Interviewer: A tryptophan on a helix near the target's N-terminus stands out at this site. The target is a peptidoglycan-N-acetylglucosamine deacetylase from Bacteroidota, and the design is a 73-residue minibinder.

Target: MFLHYSPFWLKAIYPRYTWHVPTTEKVLYLTFDDGPIPDITAFVLENLAAYKAKATFFCIGDNVRKHPEIFREVLKAGHSIGNHTFNHMNGWKSDDKEYIANIEACDRQLGLETNLFRPPYGRMKKSQARLLPGKREIVMWDVLSGDFSKEISPELCLQKTTRYTRPGSIILFHDSIKAAPNMQYALPRFLADFSEKGYRFDALPMHKN

Starting binder: QLDTPSETLEQIKKFEREPPGLDTGEEGSEEGIDIDAINLDAMSPSEIEELFRRIIRVLRKKVDENDIIPAII

Co-folded model of the target and the binder:
């Protein structure tokens, strides 16, 4: 069981993480975890381009290694890149030194400068956060699509994602095999719906601070 | 927009019960709030607002004492 949104009290107890972008402007920040994966990520890129949308991709380093061509297409399309560890490592179950080394291996594989990091499962230790090199922005989310869940229909995935979306929301989808059925239904319809409502879709800025 | 006070309280109760827990002591915390003893029906809106400010302060202290950042499911 999970919540499709991050409640205000949770954001209040972790104020140093990025949960949303404070604004009243009609702008949304789509984010995609666990890619790139050739056909699935290509689907996302095609749909984003149709709405002149930019997004942020939190890439698994091993997937970048395996699929460099689709990763280059993400870059060429002008999207932001964030680090999602090399092997999708759970910070709660990892030694700190091992966890940091995995993040650094992902940085090397990405081959670019980014301050954006999202912990796999949203799970990390404070000791790990303190050890992160540079001024990392730890990006959580405001809205969780739930596209990874086998317990919800594609229609419910769209409905819940739409219901909780507000100006400045950071919205979590997955360009992964597991999430593809729900994501591939929800994303095009979400883009159409919010574009008709006058929203734009921006990437989170990289290299900030 | 925001959840009702009752819904918010239920979310916080669930959060505190999930492993790894924020509170390893049952009734030993000096600044702990017994969330199960709260009666929202007996409180004014301003009293409810102050209660949640206090709950957030207690939770923030507990998460500062723990190394683990809780998961959002």
């Amino acid at each position: 069981m999970f919540l499709h949104y991050s409640p205000f009290w949770l954001k209040a107890i972790y104020p140093r993480y990025t949960w949303h972008v404070p604004t009243t402007e009609k702008v949304l920040y789509l984010t995609f975890d666990d890619g790139p994966i050739p056909d699935i990520t290509a689907f996302v890129l095609e749909n984003l381009a149709a709405y002149k949308a930019k997004a942020t991709f939190f890439c698994i380093g091993d997937n970048v290694r395996k699929h460099p061509e689709i990763f280059r297409e993400v870059l060429k399309a002008g999207h932001s890149i964030g680090n999602h560890t090399f092997n999708h490592m759970n910070g709660w179950k990892s030694d700190d030194k091992e966890y940091i080394a995995n993040i650094e291996a992902c940085d090397r594989q990405l081959g670019l400068e980014t301050n954006l990091f999202r912990p796999p499962y949203g799970r990390m230790k404070k000791s790990q956060a303190r050890l992160l090199p540079g001024k990392r922005e730890i990006v959580m989310w405001d809205v969780l699509s739930g596209d990874f869940s086998k317990e919800i229909s594609p229609e419910l995935c769209l409905q819940k994602t739409t219901r909780y979306t507000r100006p400045g929301s950071i919205i979590l989808f997955h360009d992964s095999i597991k999430a593809a059925p729900n994501m591939q239904y929800a994303l095009p319809r979400f883009l159409a719906d919010f574009s008709e409502k006058g929203y734009r879709f921006d990437a989170l800025p990289m290299h900030k601070n | 927009q925001l959840d009702t006070p009752s819904e918010t309280l239920e979310q916080i109760k669930k959060f505190e019960r999930e492993p790894p827990g924020l509170d390893t002591g049952e009734e030993g915390s000096e600044e702990g709030i017994d969330i199960d003893a709260i009666n929202l029906d007996a409180m004014s809106p301003s009293e409810i607002e102050e209660l949640f400010r206090r709950i957030i302060r207690v939770l923030r202290k507990k998460v500062d004492e723990n190394d683990i950042i809780p998961a959002i499911i």

How does the binder meet that tryptophan?

Designer: That is target W9, and binder Q11, I12 and F15 in helix 1 and I56 in helix 2 gather around it. The binder's C-terminal loop runs past target Y14, W92 and R123 to S127. Every structure and outcome here comes from computation, not from measurement in an assay.

Interviewer: Each candidate edits the incumbent, the best binder so far. How is predicted binding affected by D67N with P70A?

Designer: Positively, and this becomes the incumbent. In the C-terminal loop, N67 drops aspartate's charge but keeps the hydrogen bonds to target S127 and the backbone of K126 and S127. P70 rests against target Y14, whereas A70 makes a backbone hydrogen bond to it and touches target W92. Replacing proline frees a backbone NH, which may help, but neither edit is tested alone.

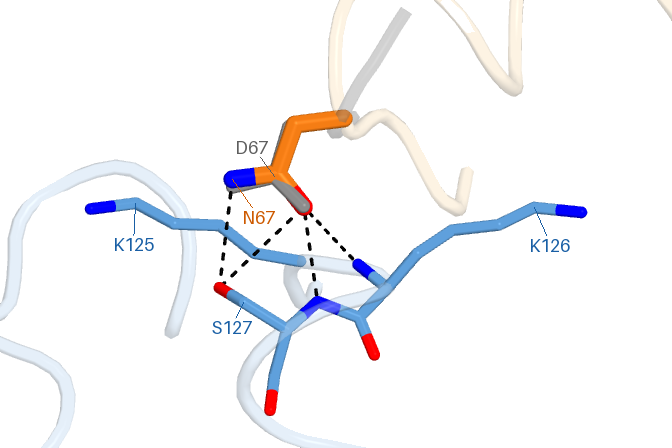
Binder D67N beside target K125, K126 and S127, with the old side chain gray, the new one orange and target residues blue. Only one of the repeated predictions is pictured each time, with dashes for its possible hydrogen bonds; a bond that most other predictions lack is treated as absent in the text.

Interviewer: Is the effect of L2Y with I69L on predicted affinity positive, negative, or null?

Designer: Strongly negative, so the incumbent stays. Binder L2 lies against target Y5 and Y164, while I69 nestles among target Y14, Y17 and M124 to K126. The candidate has no reliable placement, so its new contacts are unknown. Leucine's different branching may fit that pocket poorly, or tyrosine may be too bulky at position 2.

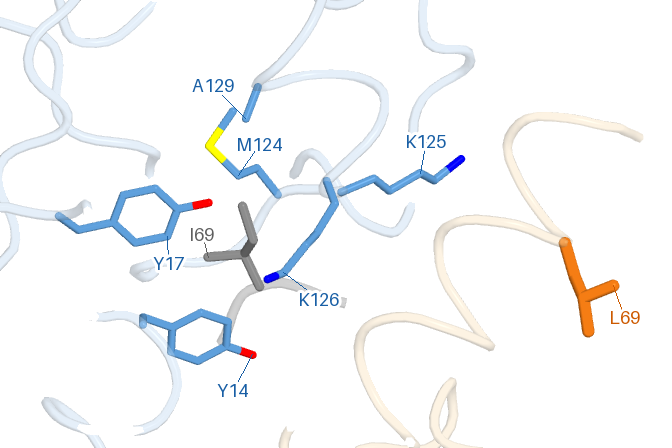
Binder I69L, laid onto the incumbent's pose, among target Y14, Y17, M124 and K125.

Interviewer: Is the candidate with L2D and D3V expected to bind more tightly than the incumbent?

Designer: No, far less tightly. Both positions in the N-terminal loop touch target Y5, and D3 also hydrogen-bonds to it. Valine's side chain cannot make that bond, and aspartate puts charge where leucine offers a nonpolar surface. Either could matter, but the pose is too uncertain to tell.

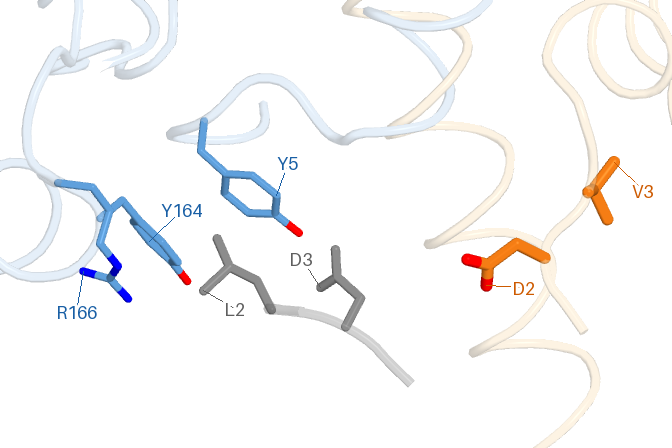
Binder L2D and D3V, overlaid on the incumbent's pose, near target Y5, Y164 and R166.

Interviewer: Should I prioritize I12Q with V63A when choosing which binders to make?

Designer: No, deprioritize it; predicted binding falls sharply, with no dependable pose. I12 in helix 1 contacts target W9, and V63 in helix 2 contacts target Y14. Making one polar and the other smaller plausibly weakens the packing against those rings.

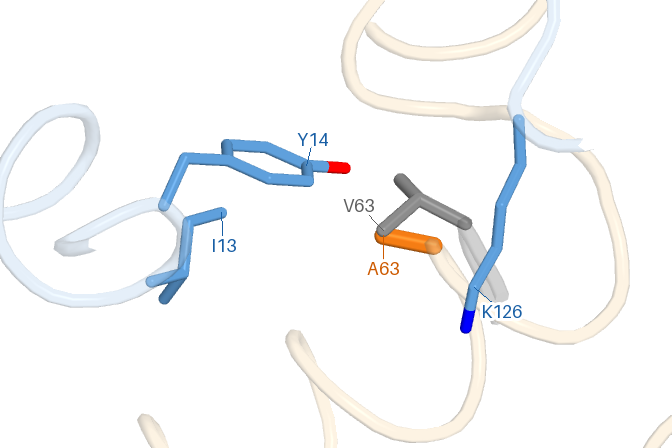
Binder V63A beside target I13, Y14 and K126.

Interviewer: What is the modelled effect of I56K with I68K on binding, in brief?

Designer: Heavily negative. I56 in helix 2 sits against target F8, W9 and A12, and I68 in the loop leans on target W92. The lysines cannot be placed with confidence, but bringing charge to two nonpolar contacts is a likely cost.

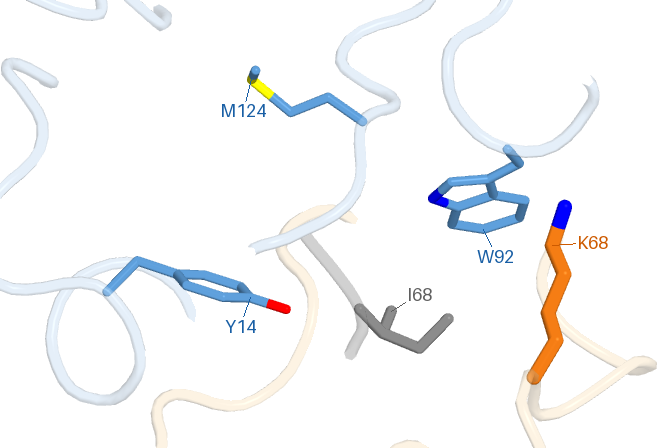
Binder I68K, laid onto the incumbent's pose, with target Y14, W92 and M124.

Interviewer: How is computed binding affected by L59I with R60I?

Designer: Negatively, by a wide margin. In helix 2, L59 contacts target W9 and I13, and R60 lies along target I13 and P15. No trustworthy complex emerges. Adjacent beta-branched residues may strain the helix or fit this surface badly, hydrophobic though they are.

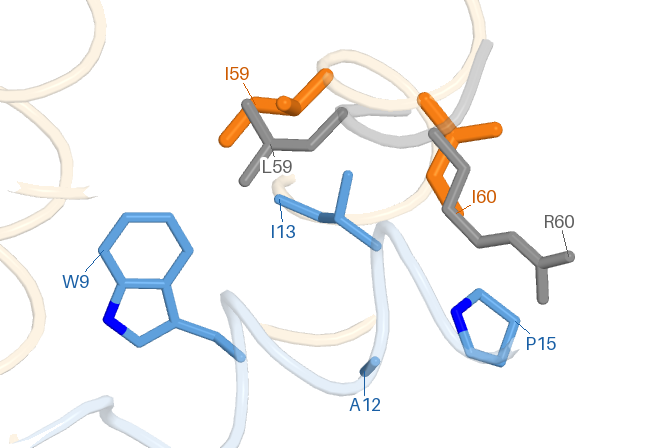
Binder L59I and R60I facing target W9, A12, I13 and P15.

Interviewer: Is the predicted effect of I56M with N67W on affinity positive, negative, or null?

Designer: Negative, and large, leaving the pose unresolved. Tryptophan probably cannot reproduce the compact hydrogen bonding of N67 to target K126 and S127. Methionine also puts a more flexible chain against target F8, W9 and A12, so the blame cannot be assigned.

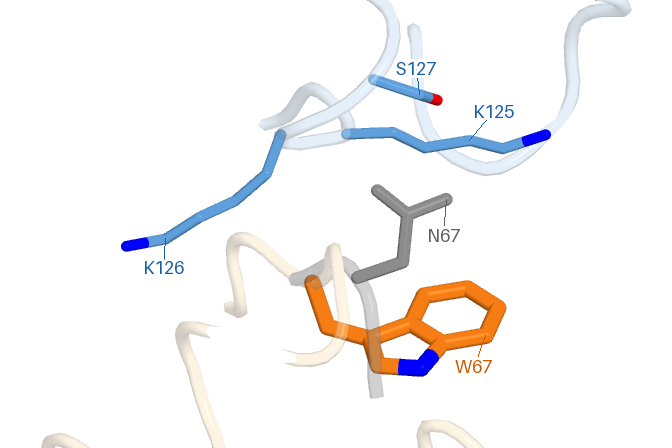
Binder N67W, overlaid on the incumbent's pose, beside target K125, K126 and S127.

Interviewer: Does F15E with I68M give tighter modelled binding than the incumbent?

Designer: No, much weaker, and without a credible pose. F15 in helix 1 covers target W9, L10 and I13, a greasy patch that should suit glutamate poorly. Methionine may also disturb the contact that I68 makes with target W92.

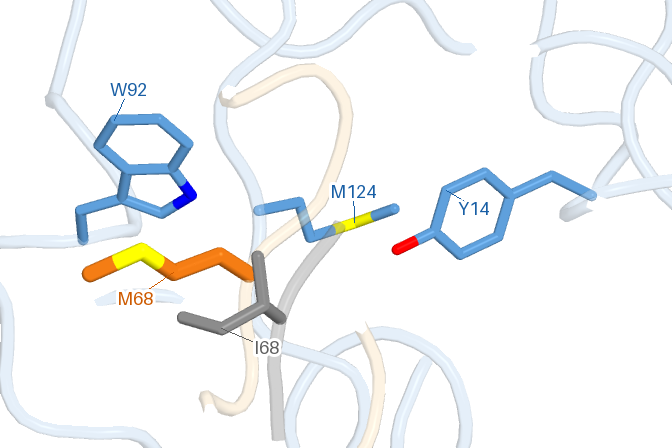
Binder I68M with target Y14, W92 and M124.

Interviewer: Should I prioritize T8I with A70G?

Designer: Yes, prioritize it; predicted binding rises, and both edits carry forward. Position 8 in helix 1 touches target F8 and W9 before and after, but isoleucine may match those rings better than polar threonine. G70 keeps the backbone hydrogen bond to target Y14 and gives up alanine's contact with target W92. The gain belongs to the pair.

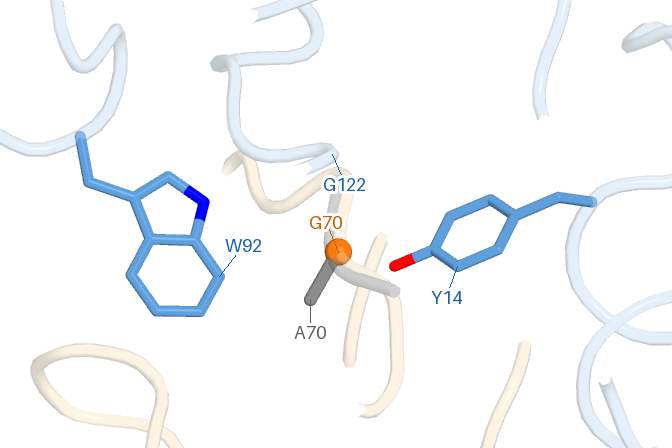
Binder A70G near target Y14, W92 and G122.

Interviewer: Briefly, what is the expected effect of I12L with I68D on binding?

Designer: Severely negative. In the new incumbent, I12 meets target W9 and I68 meets target W92. Aspartate is a poor substitute for hydrocarbon against a tryptophan, and leucine alters the shape at position 12. These are inferences, since the candidate's placement is unreliable.

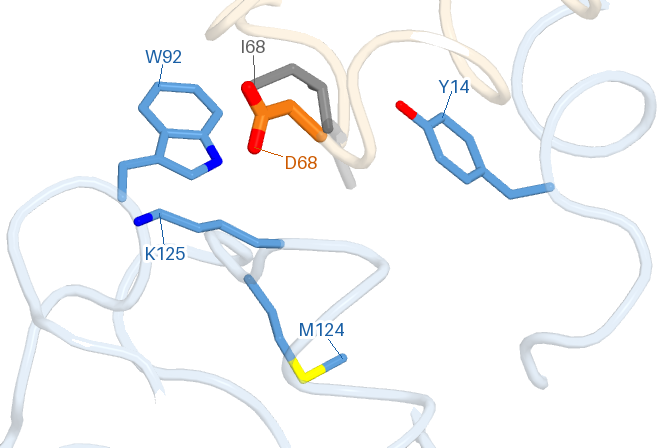
Binder I68D beside target Y14, W92, M124 and K125.

Interviewer: How is predicted binding affected by I12N with F15V?

Designer: Very negatively, with no settled pose. Both original residues press on target W9, and F15 also reaches target L10 and I13. Polar asparagine and short valine probably strip away much of that nonpolar cover.

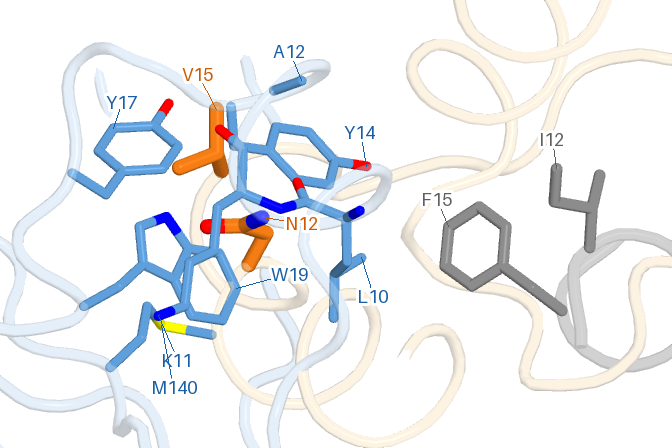
Binder I12N and F15V, laid onto the incumbent's pose, with target L10, A12, Y14, Y17 and W19.

Interviewer: Is the computed effect of D64E with A71P on affinity positive, negative, or null?

Designer: Strongly negative. In helix 2, E64 preserves the salt bridge to target K126. In the loop, P71 keeps contact with target W141 and adds packing against L10, W19, G122 and M140, but loses A71's backbone hydrogen bond with target G122. Binder N67 also stops touching target K125. Proline has no backbone NH, and that may outweigh the extra packing, though E64 could contribute.

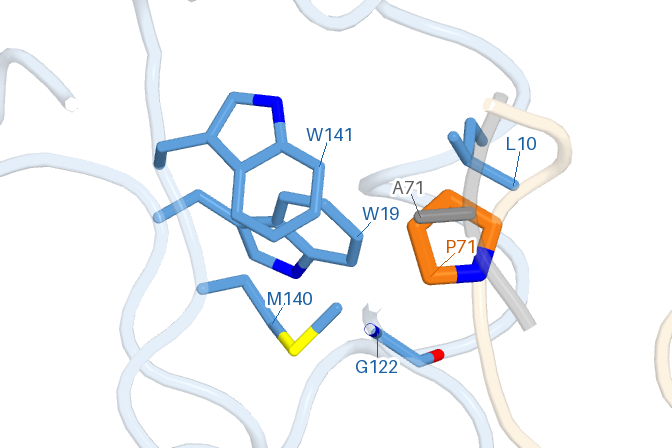
Binder A71P among target L10, W19, G122, M140 and W141.

Interviewer: Is the candidate with D3W and L59M predicted to bind more tightly than the incumbent?

Designer: No, far less tightly, and its geometry is uncertain. Tryptophan removes the small acidic residue that hydrogen-bonds to target Y5, while methionine replaces a branched leucine against target W9 and I13. Either change could be responsible.

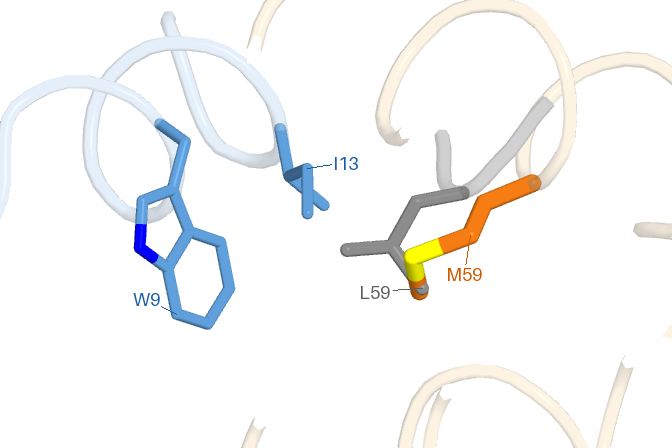
Binder L59M beside target W9 and I13.

Interviewer: Should I prioritize G70A with I72M?

Designer: Yes; modelled binding rises, making this the incumbent. A70 regains the contact with target W92 and retains the backbone bond to Y14. Further along the loop, M72 keeps isoleucine's contacts with target L3, P7 and W9 and adds L10, perhaps through its longer reach. Both add packing, so their contributions cannot be separated.

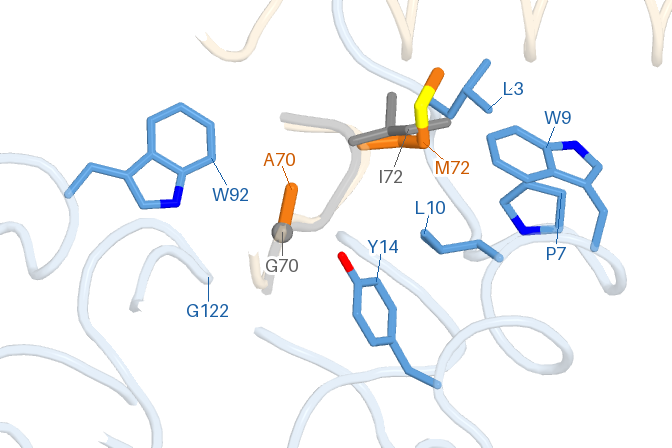
Binder G70A and I72M with target L3, P7, W9, L10, Y14 and W92.

Interviewer: What is the predicted effect of I8N with I73V on binding, in short?

Designer: Sharply negative, with no convincing pose. Asparagine brings a polar amide to the position facing target F8 and W9. Valine shortens the binder's terminal residue, which lies on target W141 and L144. Both plausibly reduce hydrophobic contact.

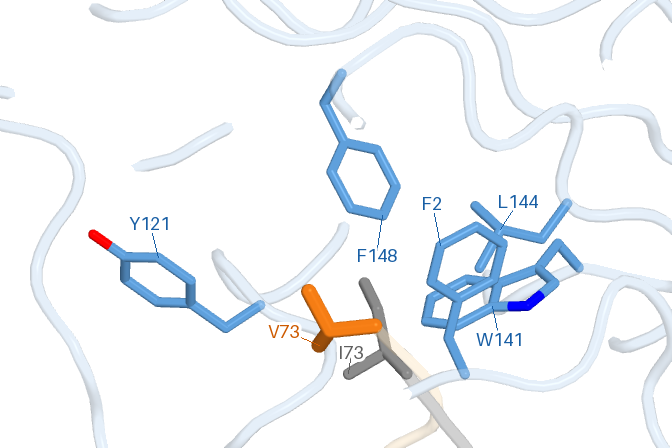
Binder I73V near target F2, Y121, W141, L144 and F148.

Interviewer: How is computed binding affected by V63S with I73V?

Designer: Negatively, and greatly so. S63 still touches target Y14 and even gains a hydrogen bond to it. V73 keeps target W141 but no longer reaches L144. Elsewhere, binder F15 loses target I13 and binder M72 loses target P7, so the new bond apparently fails to offset looser packing. Both candidates carrying I73V fare badly, but neither isolates it.

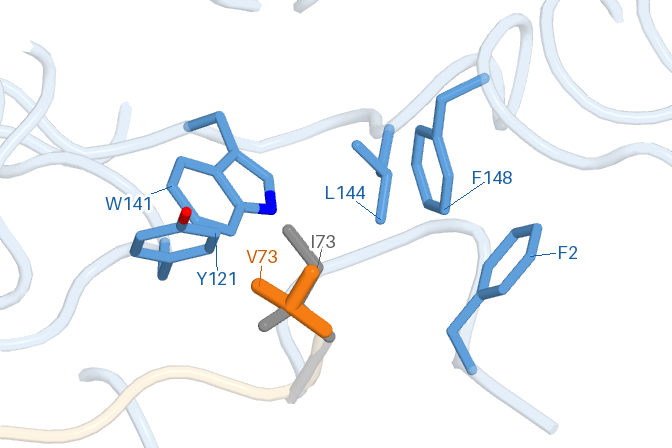
Binder I73V with target W141 and L144, alongside F2, Y121 and F148.

Interviewer: Which design is best overall?

Designer: The one carrying T8I, D67N, P70A and I72M. Its predicted binding is far better than the starting design's, and its interface is modelled with confidence.

Final binder: QLDTPSEILEQIKKFEREPPGLDTGEEGSEEGIDIDAINLDAMSPSEIEELFRRIIRVLRKKVDENNIIAAMI

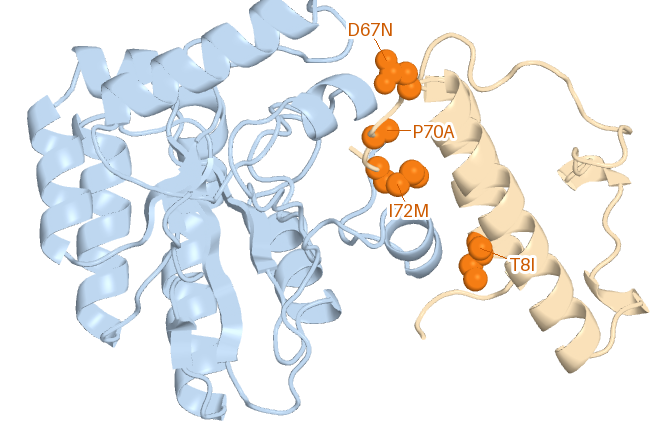
The whole final complex, with the target pale blue, the binder pale orange and side chains that differ from the start as orange spheres.

Interviewer: What does this target want from a binder?

Designer: The predictions favor nonpolar cover over target F8, W9, L10, I13 and Y14. The binder's helices supply it with isoleucines at 8, 12 and 56, an aromatic F15, and aliphatic L59 and V63. At the edges, binder D3 and Q11 hydrogen-bond to target Y5, and binder D64 pairs with target K126.

In the C-terminal loop, they favor a compact hydrogen-bonding residue at 67, I68 against target W92, and I69 between target Y14, Y17 and M124. Position 70 does well with a small residue whose backbone can bond to target Y14, followed by alanine at 71. Hydrophobic M72 and I73 reach target L10 and L144 respectively.

Because the edits come in pairs, these preferences are inferred. The predictions argue against charging, shortening or adding polarity to the main hydrophobic contacts, against bulk at 3 or 67, and against proline at 71. Even conservative hydrophobic swaps deserve caution, and an added contact does not guarantee better predicted binding.